Client: Which surface of the circadian clock protein KaiB does this minibinder cover?

Consultant: A patch made mostly of loops, bordered by helices and a strand. Structures and binding effects here are all computed predictions, with no measurements behind them.

Client: The target, from Pseudomonadota, is: MTSDAAVPIPDPGRYKLCLFVTGSTPRSARAIENMQKICDENLHGRYDLEIIDVYENPEATRDLQIIATPTLVKILPEPLRRIIGDLSDKERVLAGLNLAPVGAAHNRSK

The 66-residue starting binder is: STYEKLKKIAEKAEDKETAAEILEEWLELLKNGYDEEDFLLEPLGINEEDKKEFKKLLKEYKKEIQ

Folding the sequences together gives this model.
């Protein structure tokens, strides 16, 4: 009987998202609302969404090379993706983040 | 032209290739109703005087495409 090496299991179903905004502009407020709705409808609670004001956190803004606000960054799962805009086009956001629409079939483990 | 002036300032960036890509993305955003106030100029790595001029030129470019 052969033994298998233990392999750590990553947490593959949790999204880490950062939404970069500039203060309280209307476009930033809409992006926050739009992203929260998209997350609730498509990620089923398996997400962390952090709202980052670029002027309050210049290090994160620089590290992720944010060039405009609002900008959504999917940090996890890889690869890193950026979407600039108020995120009003849900299908564009889902495609840009490699997300399936609500109701997509899921694989069963054997 | 306004575009050529923008390119000249972007060429002062440390990473000219990245700066050129950022400029093109900003110009597309201007065509889609964004304002230069939404843009973060820090990634260009240019001094404050050049940032002020760059923002003025972005505003002028937006007027030209309207």
């Amino acid at each position: 009987m052969t033994s298998d090496a233990a392999v750590p299991i990553p947490d593959p179903g949790r999204y880490k998202l950062c939404l970069f905004v500039t203060g309280s502009t209307p476009r930033s407020a809409r992006a926050i609302e739009n992203m929260q709705k998209i997350c609730d409808e498509n990620l089923h609670g398996r997400y962390d969404l952090e709202i980052i004001d670029v002027y309050e956190n210049p290090e994160a803004t620089r590290d992720l090379q944010i060039i405009a606000t609002p900008t959504l960054v999917k940090i996890l799962p890889e690869p890193l993706r950026r979407i600039i805009g108020d995120l009003s086009d849900k299908e564009r956001v889902l495609a840009g983040l490699n997300l399936a629409p609500v109701g997509a079939a899921h694989n069963r483990s054997k | 032209s306004t575009y050529e002036k923008l390119k000249k300032i972007a060429e002062k960036a440390e990473d000219k290739e990245t700066a050129a890509e950022i400029l093109e993305e900003w110009l597309e955003l201007l065509k889609n109703g964004y304002d230069e106030e939404d843009f973060l100029l820090e990634p260009l790595g240019i001094n404050e005087e050049d940032k002020k001029e760059f923002k003025k030129l972005l505003k002028e470019y937006k007027k030209e495409i309207q």

How do they meet?

Consultant: Ile22, Glu25 and Trp26 on the binder's second helix gather around target Ile67, while Leu29 touches target Ile84. In the following binder loop, Asp38 and Leu40 form backbone hydrogen bonds with target Thr69 and Ile67. Each mutant starts from, and is compared with, the best design so far.

Client: Is the Leu40→Phe, Pro43→Ala mutant a stronger binder?

Consultant: No, it is predicted to be far weaker. Leu40 rests against target Val54, Ile66 and Ile67, while Pro43 only grazes the last two. The mutant has no reliable pose, and neither swap can be blamed alone.

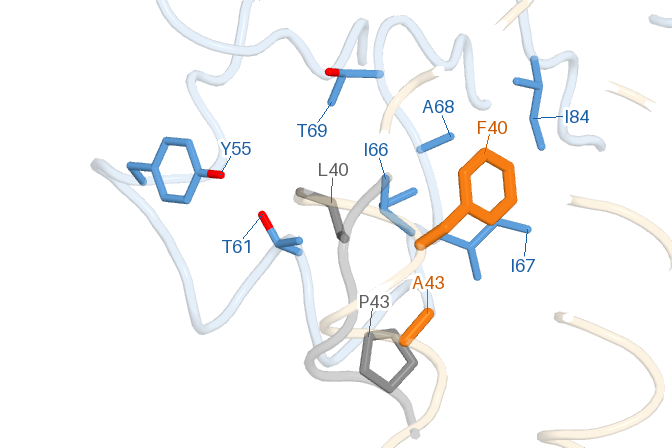
Leu40→Phe and Pro43→Ala overlaid on the earlier pose, with old side chains gray, new ones orange, and target residues including Ile66 and Ile67 blue. Throughout, dashed lines are the polar contacts of just the one model drawn; some don't hold up in repeat predictions, and the text doesn't count them.

Client: Might Ile22→Val with Phe39→Leu make it weaker?

Consultant: Not weaker, just equivalent in the predictions. Valine still touches target Ile67, and loop position 39 stays marginal. Without a gain, swaps are not kept.

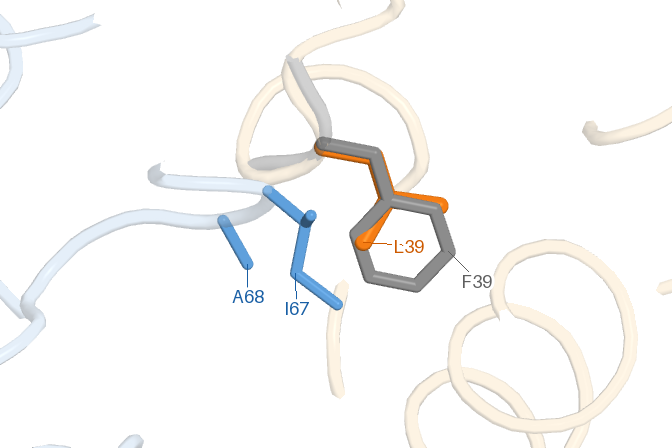
Phe39→Leu beside target Ile67 and Ala68.

Client: We are deciding what to keep, so should Trp26→Tyr bind worse?

Consultant: No, expect about the same. Tyrosine stays against target Ile67 but loses tryptophan's hydrogen bond to that backbone, apparently at little cost in this design.

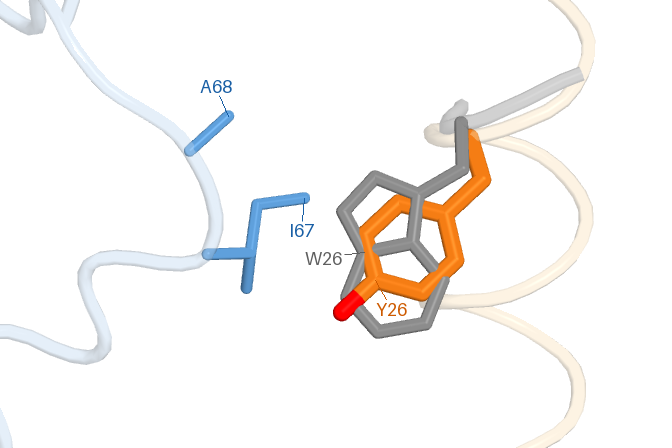
Trp26→Tyr beside target Ile67 and Ala68.

Client: Were the binder to carry Phe39→Tyr, how would it fare?

Consultant: Worse, by prediction. Phe39 only brushes target Ile67 and Ala68, and the mutant cannot be placed confidently, so contacts do not explain the hydroxyl's cost.

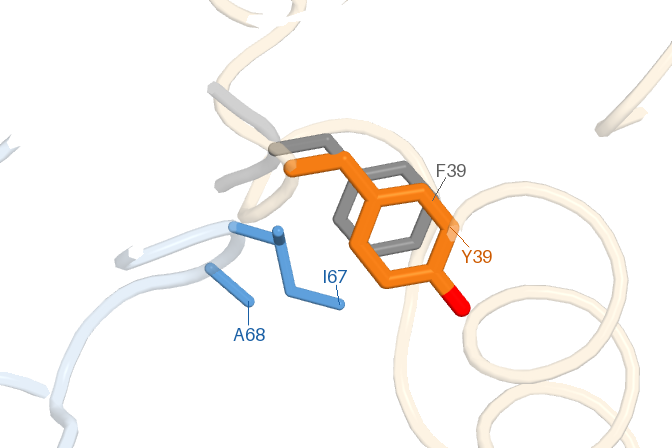
Phe39→Tyr near target Ile67 and Ala68.

Client: With Ile22→Phe, would the complex be more or less stable?

Consultant: More stable, as modelled, so Phe22 is kept. It retains the contact with target Ile67 and adds Gln65, probably because the larger ring reaches farther from the helix.

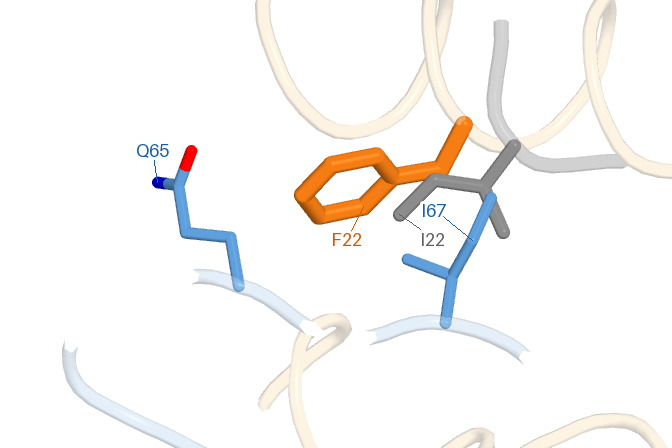
Ile22→Phe with target Gln65 and Ile67.

Client: Is the Phe22→Leu, Leu29→Glu mutant a stronger binder?

Consultant: No, far weaker by prediction, with no dependable pose. It removes the ring against target Gln65 and Ile67 and puts a charge where leucine meets the nonpolar target Ile84. Either could hurt.

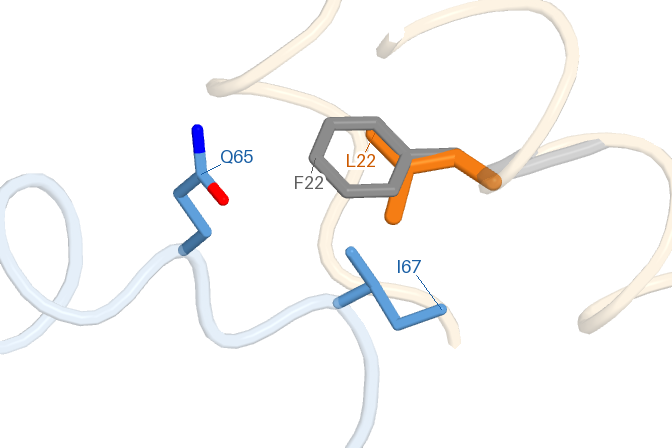
Phe22→Leu overlaid on the earlier pose, by target Gln65 and Ile67.

Client: I wonder whether Asp38→Phe with Leu40→Phe weakens binding.

Consultant: Not weaker; predicted binding is about equal. Phe38 lies against target Arg27 instead of forming a salt bridge, and Phe40 trades target Ile66 and Thr69 for Tyr55 and Thr61. Both backbone hydrogen bonds survive, and gains may offset losses.

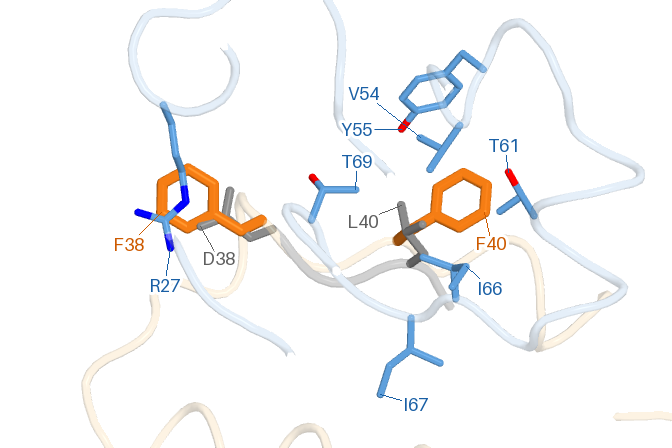
Asp38→Phe and Leu40→Phe among target Arg27, Tyr55, Thr61 and Ile67.

Client: Should Asp38→Glu with Leu40→Met bind worse than the best design so far?

Consultant: No, it is expected to bind far better, and both swaps carry forward. Glu38 preserves the salt bridge to target Arg27, while Met40 exchanges target Ile66 for Thr61 and retains Val54, Ile67 and Thr69. Binder Pro43 gains target Gln65, though Tyr34 leaves target Gly85. Longer, flexible side chains may fit better around the same backbone bonds, but the credit cannot be divided.

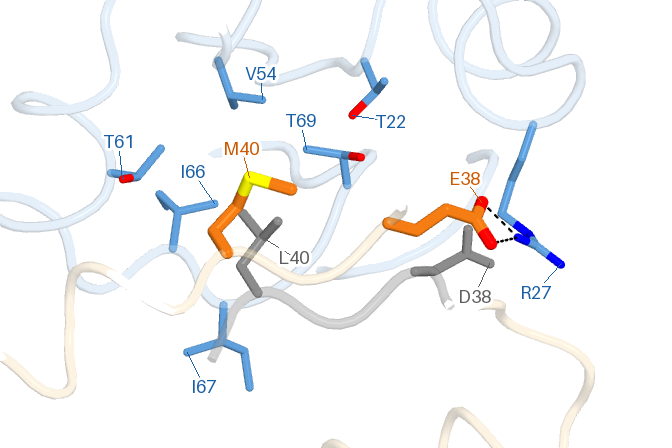
Asp38→Glu and Leu40→Met among target Arg27, Val54, Thr61 and Ile67.

Client: How would a binder carrying Gly33→Trp and Tyr34→Glu fare?

Consultant: Far worse, the predictions suggest, and no trustworthy pose emerges. Gly33 hardly touches the target but may let the loop turn, while Tyr34 covers target Arg27 and Ile84. Added bulk or the lost ring could be responsible.

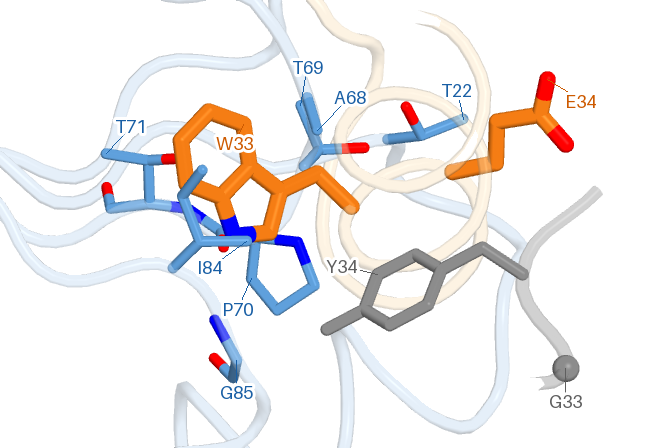
Gly33→Trp and Tyr34→Glu overlaid on the earlier pose, near target Ile84 and Gly85.

Client: If Trp26→Tyr goes in now, is the complex more or less stable?

Consultant: Much less stable, as computed. Tyr26 loses both the hydrogen bond and the packing with target Ile67, merely skimming Ile84. Binder Tyr34 also loses target Ile84, and Met40 shifts from target Thr61 to Ile66. The same swap is neutral in the starting design, so its cost seems to depend on the surrounding residues.

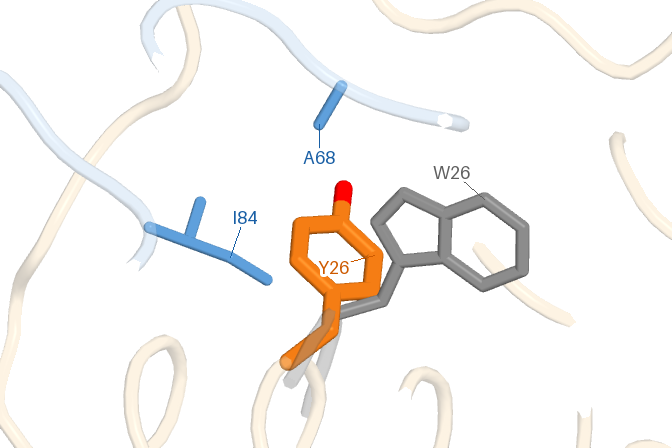
Trp26→Tyr near target Ala68 and Ile84, with the old binder overlaid on the new pose.

Client: Is the Met40→Phe mutant a stronger binder?

Consultant: No, it is modelled as weaker. The ring gains target Tyr55 and Ile66 but loses Thr69, and binder Glu25 adds a salt bridge to target Arg82. Extra contacts need not mean a better fit; flexible methionine may suit this site better.

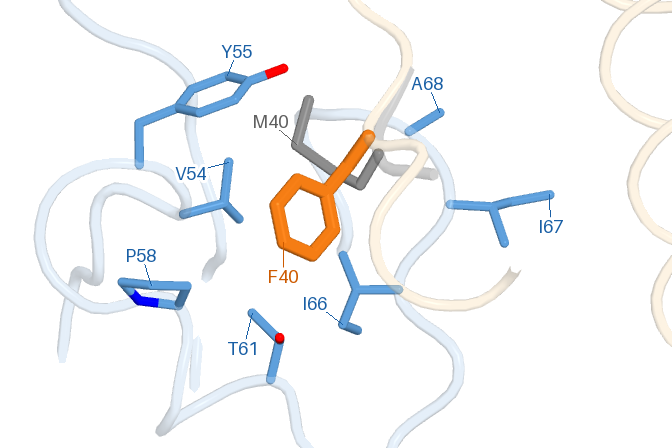
Met40→Phe among target Val54, Tyr55, Thr61 and Ile66.

Client: Can you tell me whether Tyr34→Met with Pro43→Leu makes it weaker?

Consultant: Yes, far weaker in the predictions, with no convincing placement. Tyr34 ordinarily contacts target Arg27 and Ile84, and Pro43 target Gln65 and Ile67. The loop may need the aromatic ring, proline's rigidity, or both.

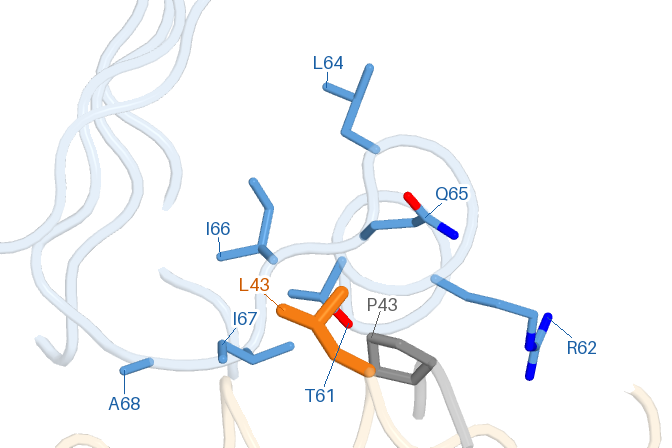
Pro43→Leu overlaid on the earlier pose, near target Gln65 and Ile67.

Client: Before we choose, should Glu38→Asp with Phe39→Ile bind worse?

Consultant: Yes, worse is the prediction. Asp38 keeps the salt bridge and backbone bond, while Ile39 largely gives up target Ala68, which binder Met40 picks up. These small shifts do not clearly explain the decline.

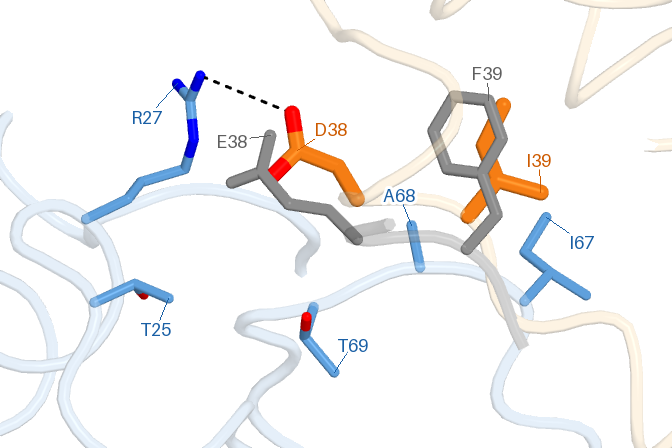
Glu38→Asp and Phe39→Ile near target Arg27, Ala68 and Thr69.

Client: Were it to carry Phe22→Ser and Glu25→Asn, how would it do?

Consultant: Likely worse, as modelled. Asn25 still touches target Ile67, but Ser22 scarcely reaches it and loses target Gln65. Binder Pro43 loses Ile67 too. Thinner cover over that hydrophobic side chain is a plausible cause.

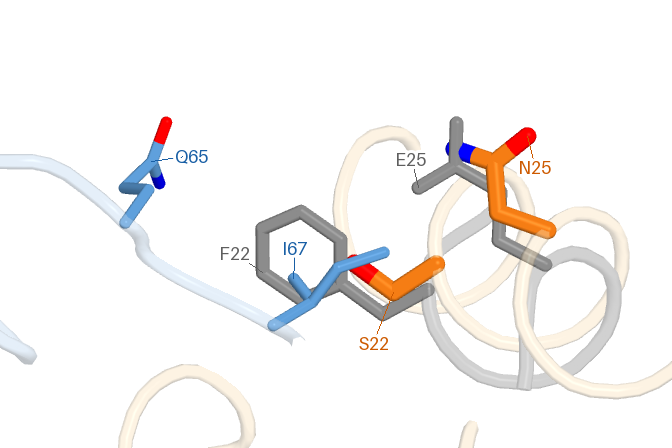
Phe22→Ser and Glu25→Asn beside target Gln65 and Ile67.

Client: Would Glu42→Tyr with Pro43→Val make the complex more or less stable?

Consultant: Far less stable, by prediction. Glu42 sits at the fringe of target Pro58, Thr61 and Arg62, while Pro43 leans on target Gln65 and Ile67. Replacing proline again coincides with an uncertain pose, but again alongside another swap.

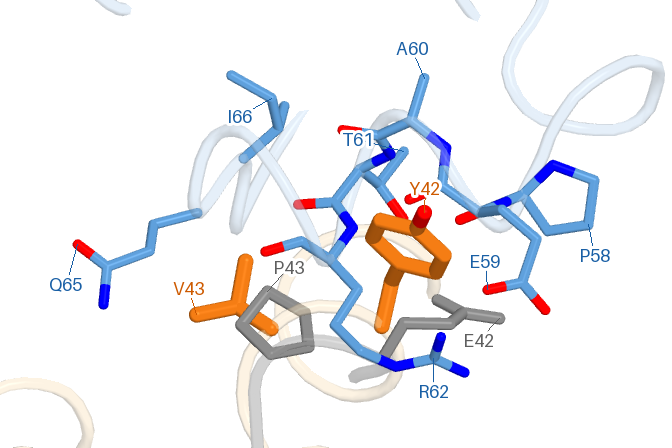
Glu42→Tyr and Pro43→Val overlaid on the earlier pose, near target Pro58, Arg62 and Gln65.

Client: Is the Phe22→Trp, Glu42→Asp mutant stronger?

Consultant: No, it is predicted to be weaker. Trp22 keeps target Gln65 and Ile67, and Asp42 stays peripheral, but binder Pro43 loses both its partners. The bigger ring or the shorter acid may displace the loop.

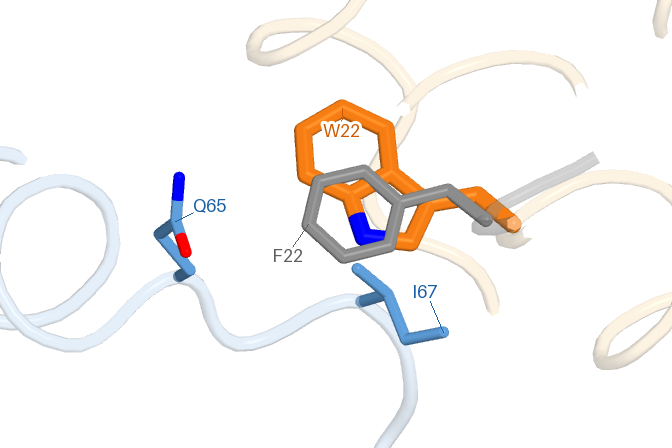
Phe22→Trp beside target Gln65 and Ile67.

Client: I wonder whether Glu37→Arg with Phe39→Ile makes it weaker.

Consultant: Stronger, in fact, by prediction, and both are kept. Glu37 only grazes target Tyr55, whereas Arg37 makes a backbone hydrogen bond with target Thr22 and another hydrogen bond with Ser24. Ile39 loosens its contact with target Ala68. Binder Glu38 and Met40 gain target Thr25 and Ala68, while binder Phe22 and Leu29 lose target Gln65 and Ile84. The new polar bonds may drive the gain, though neither swap appears alone.

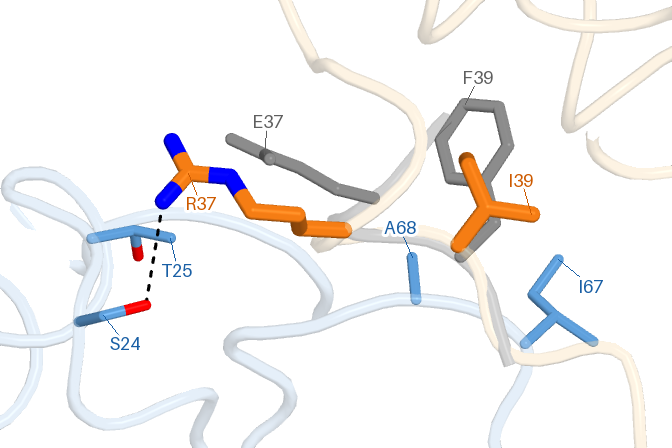
Glu37→Arg and Phe39→Ile near target Ser24, Thr25, Ile67 and Ala68.

Client: Which design comes out best overall?

Consultant: That one, predicted to bind far better than the start, with a confidently modelled interface. It carries Ile22→Phe, Glu37→Arg, Asp38→Glu, Phe39→Ile and Leu40→Met.

Its sequence is: STYEKLKKIAEKAEDKETAAEFLEEWLELLKNGYDEREIMLEPLGINEEDKKEFKKLLKEYKKEIQ

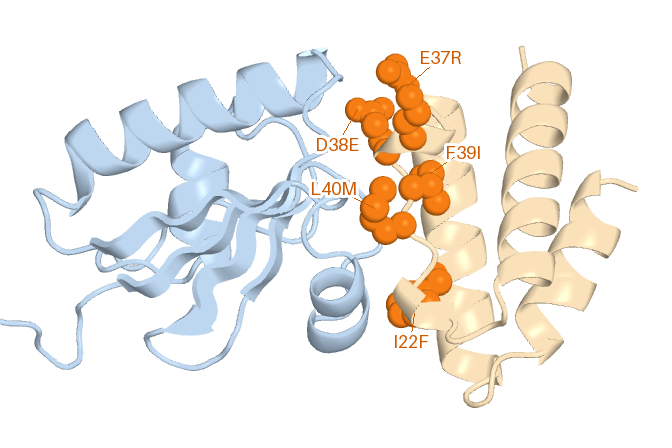
The final complex, with the target pale blue, the binder pale orange, and side chains changed from the start as orange spheres.

Client: What does this target want from a binder?

Consultant: The predictions favor nonpolar cover around target Ile67, supplied by binder Phe22, Trp26, Met40 and Pro43. Tryptophan also bonds to that residue's backbone, and flexible methionine is preferred over phenylalanine at 40.

They also favor a loop whose positions 38 and 40 pair with the backbone of target Thr69 and Ile67. Beside it, binder Glu38 offers a negative charge to target Arg27, Tyr34 lays a ring against target Arg27 and Ile84, and Arg37 reaches the polar target Thr22 and Ser24.

They argue against tyrosine at binder position 39, or at 26 in the improved interface. Paired swaps, which are less decisive, also warn against a small polar residue at 22, an acid at 29, bulk at 33, and replacing Tyr34 or Pro43.